# Edits to a nanobody against phosphopantetheine-binding protein

Target, phosphopantetheine-binding protein: MNSPWDPRFEALMRAALRLLEPDEPLLPDLPTTDYGLDSLAMVELLLGIEETYGIWIPDDVVEPGLFATPEMLWNTVAELCGSDSSSMT

Starting nanobody, numbered sequentially: EVQLVESGGGLVQPGRSLTLSCAASGFNVRYYAVGWYRQAPGKQRELVAAIAGDRIEYADSVKGRFTISRDNAKNSIYLQMNSLRPEDTALYYCAKIKNPYGDWDDESNVDYWGQGTQVTVSS

Structure prediction before any mutation:
């Protein structure tokens, strides 16, 4: 099974989704609020992401829908990590 | 590839001002902790100033004299150095910091270094 994200993101998400069972797949479109993602867990998840990936997520990136599904959050994280202000890939 | 290119160093008299620039490529300075470090002859490299988002940290020895700033459009960071003293003589490095919540004073928390630009404050 090919996850769209690396194992570090998987671990962070599973720690934040307290109602997701260990053997339950972390689906990209999983509705996070149904699996126990509350406001404290969101803050802890953001801090964990910033430490793990070495980024500082600006407040204007943290909009209400960011945490709606694992893939929405991952797409943002990947974009921030892969950003190149010079466009010189 | 990450590159950090410092410029603006030179020889200046005590009490004068100097602005250092660092052009970053390979990452967006908006989303990372970045800063300035310096190494005087015979001394360890030390933090001068660093910035992540709204958070700024200065070494005690430069507070009130130096100002770090960031220009996201130019993907650059700057160090405005006012009231320069002979003790500020050092090779100044631009740096990308690994963990914004780690110790910014700790060199092991630096991911990438620039080549450095020399600042000499002398009569």
């Amino acid at each position: 099974m090919n996850s769209p994200w690396d194992p570090r993101f998987e671990a962070l998400m599973r720690a934040a989704l307290r109602l997701l069972e260990p053997d339950e797949p972390l689906l990209p479109d999983l509705p996070t609020t149904d699996y126990g993602l509350d406001s404290l867990a969101m803050v802890e998840l953001l801090l964990g992401i910033e430490e793990t990936y070495g980024i500082w997520i600006p407040d204007d990136v943290v909009e209400p829908g960011l945490f709606a599904t694992p893939e929405m959050l991952w797409n943002t994280v990947a974009e921030l990590c892969g950003s190149d202000s010079s466009s010189m890939t | 590839e990450v590159q950090l290119v410092e410029s603006g160093g030179g020889l200046v008299q005590p009490g004068r001002s100097l602005t250092l620039s660092c052009a970053a490529s390979g990452f967006n300075v908006r989303y990372y902790a970045v800063g300035w470090y310096r190494q005087a002859p015979g001394k360890q490299r030390e933090l001068v100033a660093a910035i992540a988002g709204d958070r700024i940290e200065y070494a005690d020895s430069v507070k009130g004299r130096f100002t770090i700033s960031r220009d996201n459009a130019k993907n650059s960071i700057y160090l405005q150095m006012n009231s320069l003293r002979p003790e500020d003589t050092a090779l100044y490095y631009c740096a990308k910091i690994k963990n914004p919540y780690g110790d910014w004073d700790d060199e092991s928390n630096v991911d990438y270094w620039g080549q450095g630009t020399q600042v000499t404050v002398s009569s």

All structures and binding outcomes here are computed predictions, with no experimental support.

## Arg55Phe + Trp104Tyr

Arg55Phe + Trp104Tyr seems not to matter for predicted binding. Neither binder position, in CDR2 and CDR3 respectively, makes a lasting target contact before or after, which probably explains the tolerance. The starting design remains the parent sequence, the best so far and the basis of the next mutant.

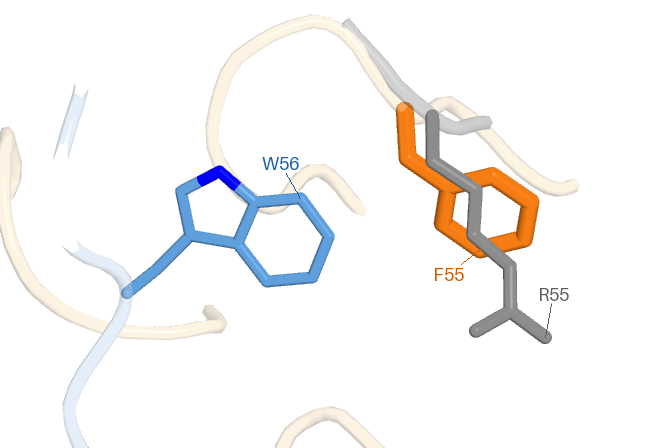
Arg55Phe is shown with target Trp56, with the old side chain gray, the new one orange and the target blue. Throughout, dashed lines are the polar contacts of just the one model drawn; some don't hold up in repeat predictions, and the text doesn't count them.

## Tyr32Phe + Ala52Ser

This pair is predicted to be affinity-neutral. In CDR1, Phe32 keeps the tyrosine's packing against target Gly54 and Ile55 and adds Cys81. In CDR2, Ser52 only grazes target Trp56, which alanine packs against, and binder Pro100 and Tyr101 also lose that contact. Gains and losses may cancel, and neither edit is kept.

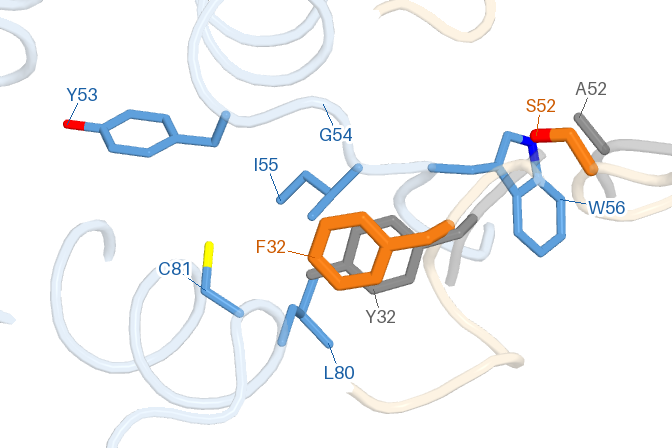
Tyr32Phe + Ala52Ser is shown with target Gly54, Ile55, Trp56 and Cys81.

## Tyr101Trp

The expected effect of Tyr101Trp on affinity is detrimental. In CDR3, Tyr101 lies against target Leu47, Glu50 and Trp56 and hydrogen-bonds to Glu50. Tryptophan is bulkier and lacks the hydroxyl, so it may suit this partly helical surface poorly. The mutant cannot be placed reliably on the target and is dropped.

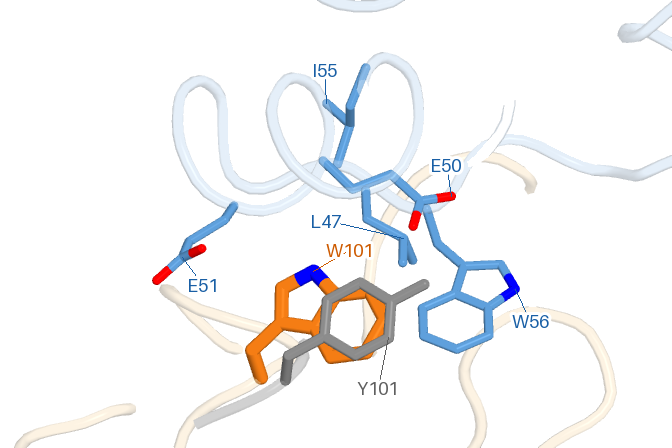
Tyr101Trp is shown with target Leu47, Glu50 and Trp56.

## Tyr31Ile + Asn99Tyr

Tyr31Ile + Asn99Tyr seems to hurt predicted binding. In CDR1, Tyr31 forms a backbone-to-backbone hydrogen bond with target Trp56 and rests on Pro58 and Leu80, while Asn99 in CDR3 only brushes target Glu51. Losing the ring is a plausible cause, but the mutant's pose is uncertain and either edit could be responsible. The parent sequence stands.

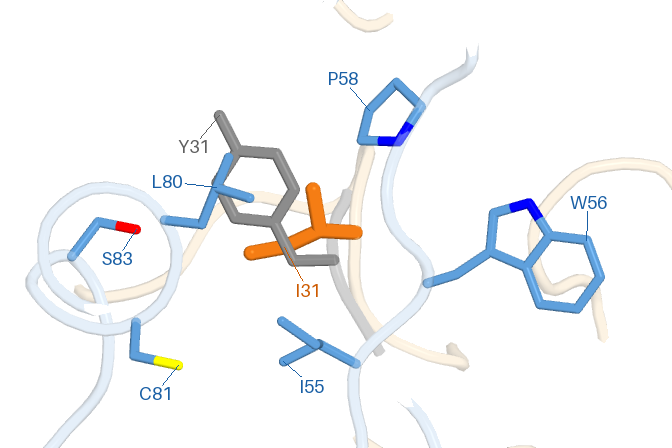
Tyr31Ile is shown with target Trp56, Pro58 and Leu80.

## Lys98Gln + Pro100Asn

These CDR3 edits are modelled as affinity-reducing and are not kept. Binder Lys98 lightly touches target Gly54, and binder Pro100 sits against Gly54 and Trp56. The mutant removes both a charge and a backbone constraint, and it yields no dependable contacts to explain the result.

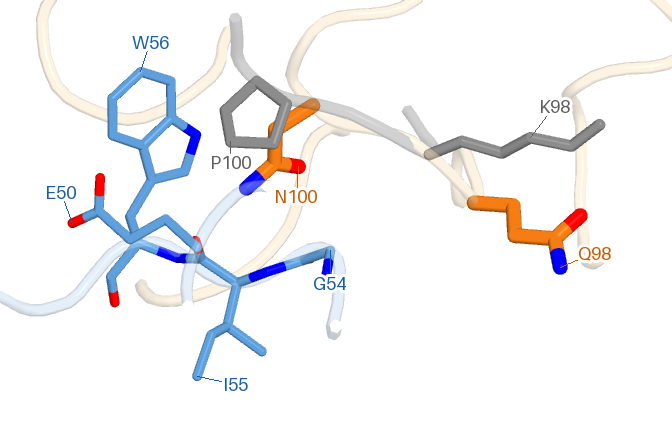
Lys98Gln + Pro100Asn is shown with target Glu50, Gly54 and Trp56.

## Tyr31Ile + Tyr32Ile

The computed effect of this pair on affinity is detrimental. Together, the two CDR1 tyrosines cover target loop residues Gly54, Ile55 and Pro58. Isoleucine is hydrophobic but shorter and branched, and probably cannot reproduce that broad, flat packing. The mutant has no well-defined pose and is set aside.

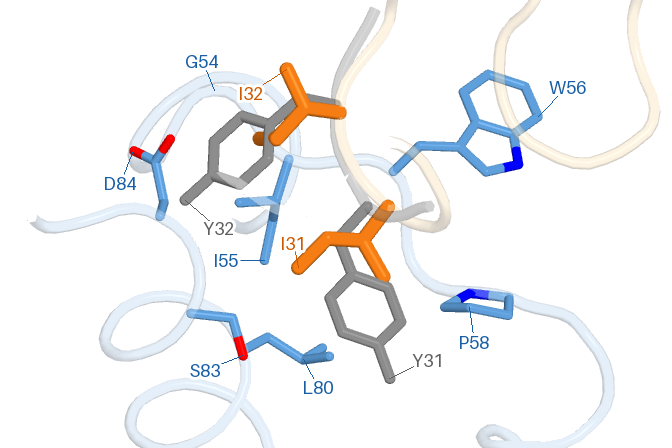
Tyr31Ile + Tyr32Ile is shown with target Gly54, Ile55, Pro58 and Leu80.

## Asn28Ser + Tyr31His

Asn28Ser + Tyr31His appears to weaken modelled binding. In CDR1, Asn28 only skims target Ser83, whereas Tyr31 is closely engaged. Histidine's smaller, more polar ring may be a poorer partner for target Pro58 and Leu80, although the new contacts are unresolved and neither edit is isolated. The parent sequence is unchanged.

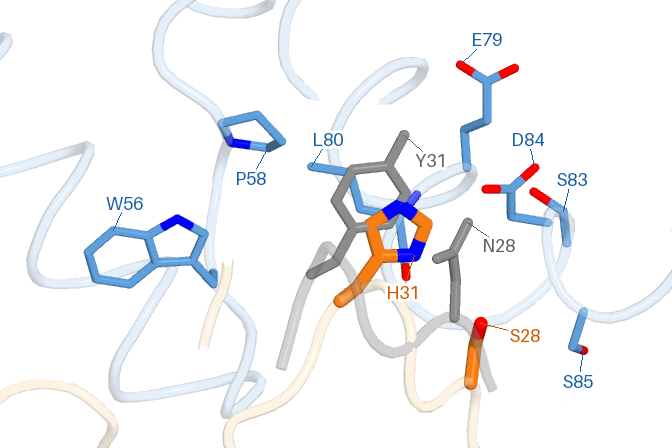
Asn28Ser + Tyr31His is shown with target Pro58, Leu80 and Ser83.

## Gly53Ile + Lys98Ala

This mutant is predicted to be affinity-reducing and is discarded. Gly53 in CDR2 lies just within reach of target Trp56, as binder Lys98 does of target Gly54. Isoleucine may crowd the tryptophan, but no reliable pose confirms this, and losing the lysine could also matter.

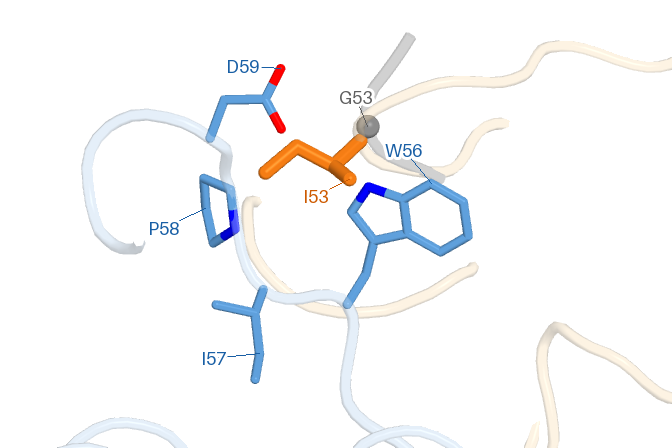
Gly53Ile is laid onto the parent sequence's pose, with target Trp56, Ile57, Pro58 and Asp59.

## Tyr32Phe + Gly53Leu

These edits are expected to have a detrimental effect on affinity. Binder Tyr32 packs against target Gly54 and Ile55, and binder Gly53 grazes Trp56, but neither replacement can be placed with confidence. Because Phe32 is tolerated alongside Ser52, suspicion falls on the leucine. Neither edit is carried forward.

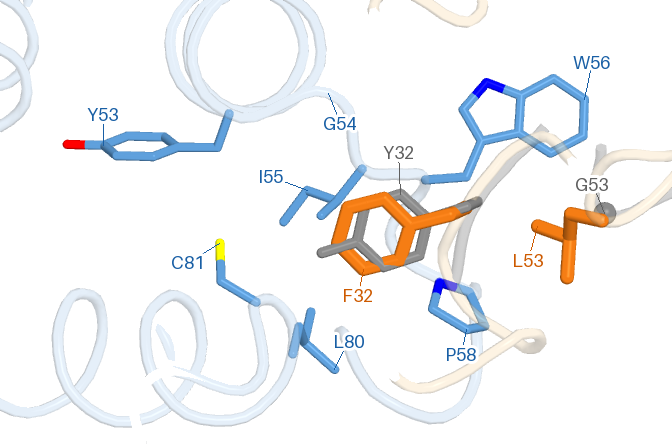
Tyr32Phe + Gly53Leu is shown with target Gly54, Ile55 and Trp56.

## Ala52Gly + Lys98Leu

Ala52Gly + Lys98Leu seems to hurt computed binding. Glycine removes the binder methyl group that meets target Trp56, and leucine replaces a charged side chain near target Gly54. Lost packing may contribute, but the pose is uncertain and the effects cannot be separated. The parent sequence is retained.

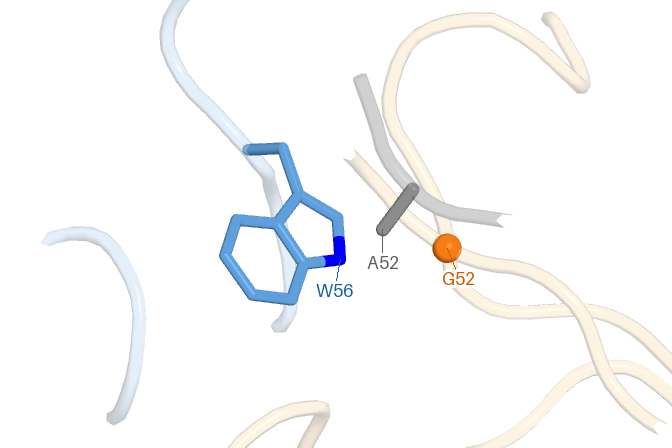
Ala52Gly is shown with target Trp56.

## Asn28Tyr + Tyr31Phe

The prediction classes this pair as affinity-reducing, so it is dropped. Phenylalanine retains the ring that binder Tyr31 lays against target Pro58 and Leu80, yet no convincing pose emerges. The missing hydroxyl could be the cause, as could the added bulk at binder position 28, near target Ser83.

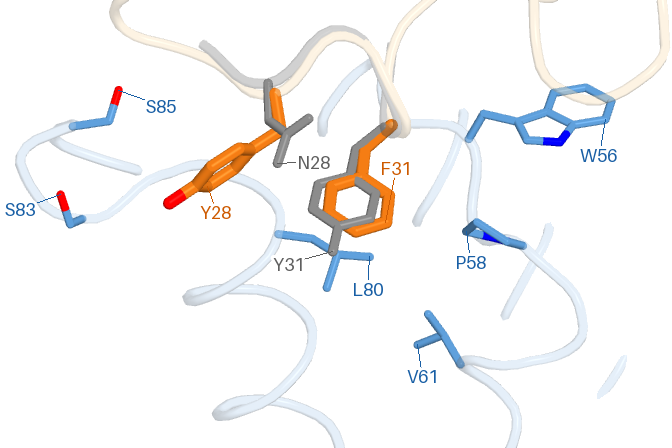
Asn28Tyr + Tyr31Phe is shown with target Pro58, Leu80 and Ser83.

## Arg30Lys

The predicted effect of Arg30Lys on affinity is detrimental. In CDR1, Arg30 rests on target Pro58 and forms a salt bridge with Asp60. Lysine preserves the charge, which suggests that arginine's reach or flat guanidinium group matters here. The lysine's contacts are undetermined, and arginine stays.

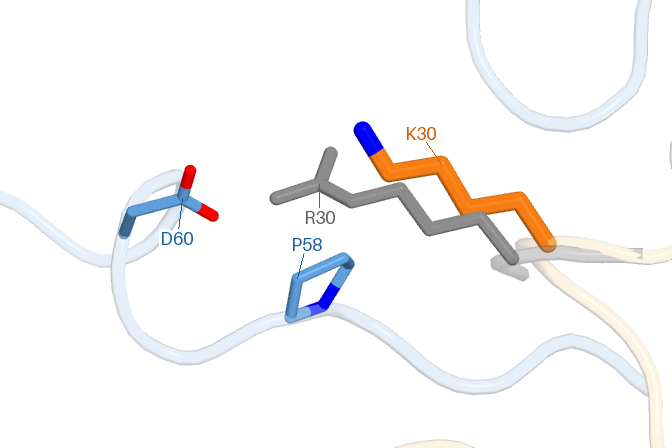
Arg30Lys is shown with target Pro58 and Asp60.

## Tyr32Phe + Ala52Val

Tyr32Phe + Ala52Val seems to help predicted binding. Binder Phe32 still covers target Gly54 and Ile55, and binder Val52 maintains the packing against target Trp56, although binder Pro100 and Tyr101 lose theirs. This mutant differs from the neutral Tyr32Phe + Ala52Ser only at position 52, so valine is favored over serine, probably because its nonpolar surface better suits the indole ring. Both edits enter the parent sequence.

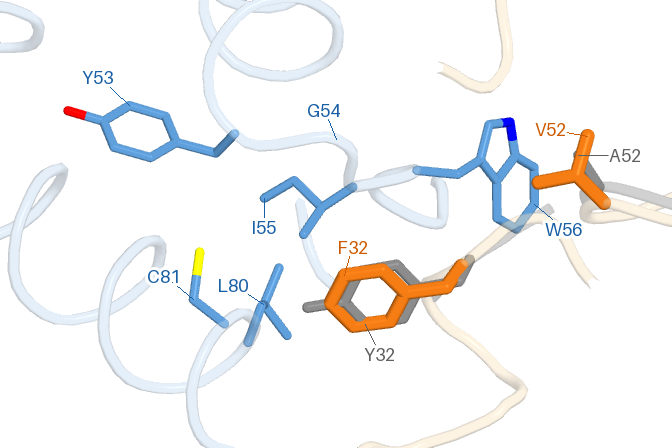
Tyr32Phe + Ala52Val is shown with target Gly54, Ile55 and Trp56.

## Asn28Gln + Pro100Gln

This pair is modelled as affinity-enhancing. Binder position 28 trades a glancing contact with target Ser83 for a hydrogen bond to the Glu79 backbone. Binder position 100, previously against target Gly54, now hydrogen-bonds to the Ile55 backbone and meets Trp56. Glutamine's reach to exposed backbone groups may outweigh the loss of packing between binder Arg30 and target Pro58. Neither edit can be credited alone, and both join the parent sequence.

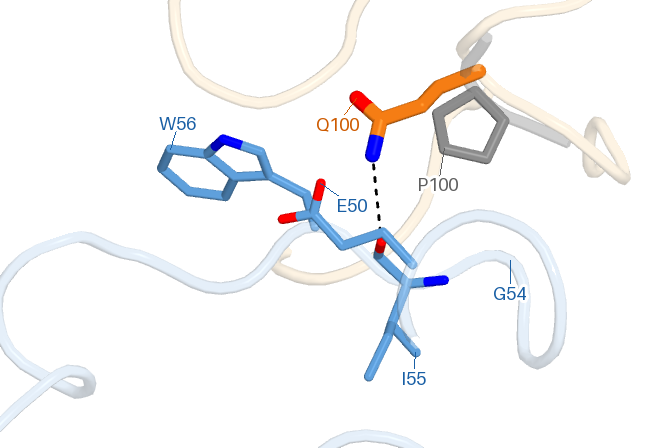
Pro100Gln is shown with target Gly54, Ile55 and Trp56.

## Val52Pro + Lys98Glu

The expected effect of these edits on affinity is strongly detrimental. Binder Pro52 loses valine's steady contact with target Trp56, which binder Asp54 now meets instead. Binder Glu98, like the lysine, only brushes target Gly54. Proline may distort CDR2, and the charge reversal may be unfavorable against this acidic target. Both edits are rejected.

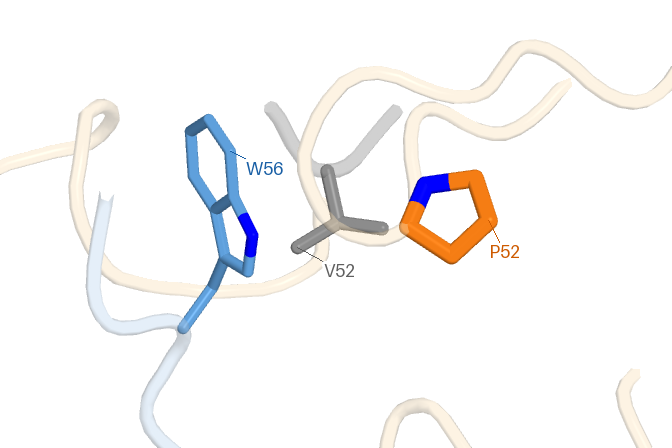
Val52Pro is shown with target Trp56.

## Gly53Phe

Gly53Phe seems to hurt predicted binding severely and is not kept. The binder's glycine lightly touches target Trp56, whereas the mutant has no reliable pose. This single edit agrees with the earlier isoleucine and leucine mutants, suggesting that the site lacks room for a large side chain or needs glycine's backbone flexibility.

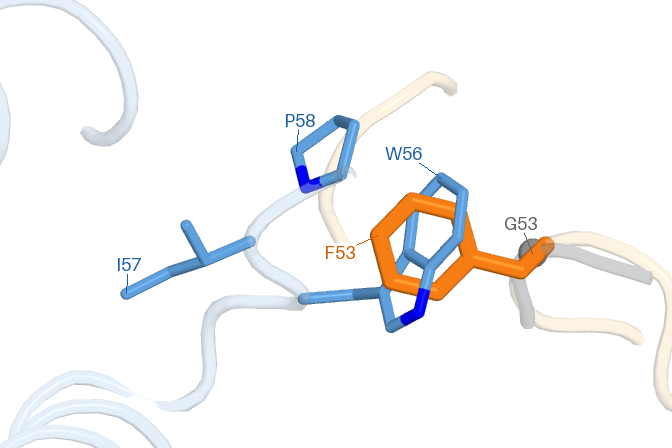
Gly53Phe is laid onto the parent sequence's pose, with target Trp56, Ile57 and Pro58.

## Gly102Val

Gly102Val is predicted to be strongly affinity-enhancing. This CDR3 position has no persistent target contact as either residue, but its neighbors' contacts change. Binder Asn99 gains a hydrogen bond to the backbone of target Glu51, and binder Tyr101 gains packing against that residue. Binder Gln100 switches its hydrogen bond from the target's Ile55 backbone to Glu50. Valine may restrict the loop to a shape that fits the target helix, and the edit is adopted.

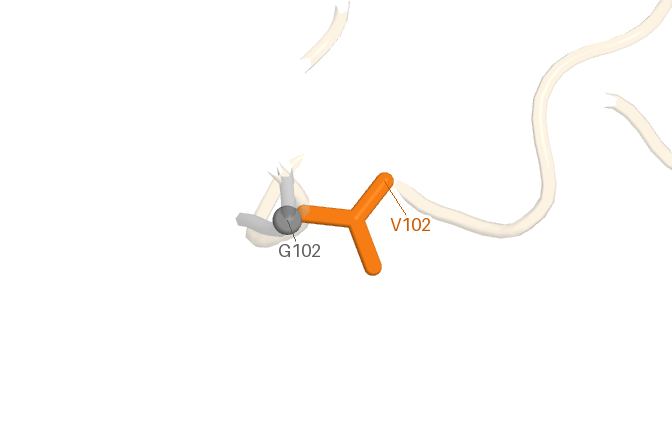
Gly102Val is shown with no target residue close enough to be drawn.

## Resulting design and target preferences

The best design carries Asn28Gln + Tyr32Phe + Ala52Val + Pro100Gln + Gly102Val. It has a confidently modelled interface and is predicted to bind far better than the starting nanobody.

Final sequence: EVQLVESGGGLVQPGRSLTLSCAASGFQVRYFAVGWYRQAPGKQRELVAAIVGDRIEYADSVKGRFTISRDNAKNSIYLQMNSLRPEDTALYYCAKIKNQYVDWDDESNVDYWGQGTQVTVSS

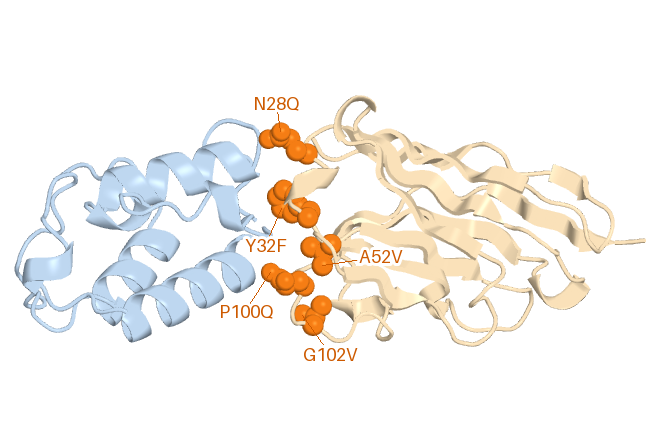
The final complex is shown with the target pale blue, the binder pale orange and side chains that differ from the start as orange spheres.

Along the target loop from Gly54 to Pro58, the predictions favor aromatic and compact nonpolar side chains. Binder Tyr31 pairs with the target's Trp56 backbone and covers Pro58 and Leu80, binder Phe32 covers Gly54, Ile55 and Cys81, and binder Val52 meets Trp56.

At the target helices, they favor hydrogen-bonding side chains. Binder Gln28 and Asn99 reach the backbones of target Glu79 and Glu51 respectively, while binder Gln100 and Tyr101 bond to target Glu50, with the tyrosine also resting on Leu47. Binder Val102 appears to support this arrangement indirectly.

Within the binder, the predictions argue against bulk at position 53, tryptophan at 101 and lysine at 30, even though Arg30 is not among the main final contacts. On the weaker evidence of paired edits, they also disfavor replacing Tyr31 or Lys98, or placing glycine or proline at position 52.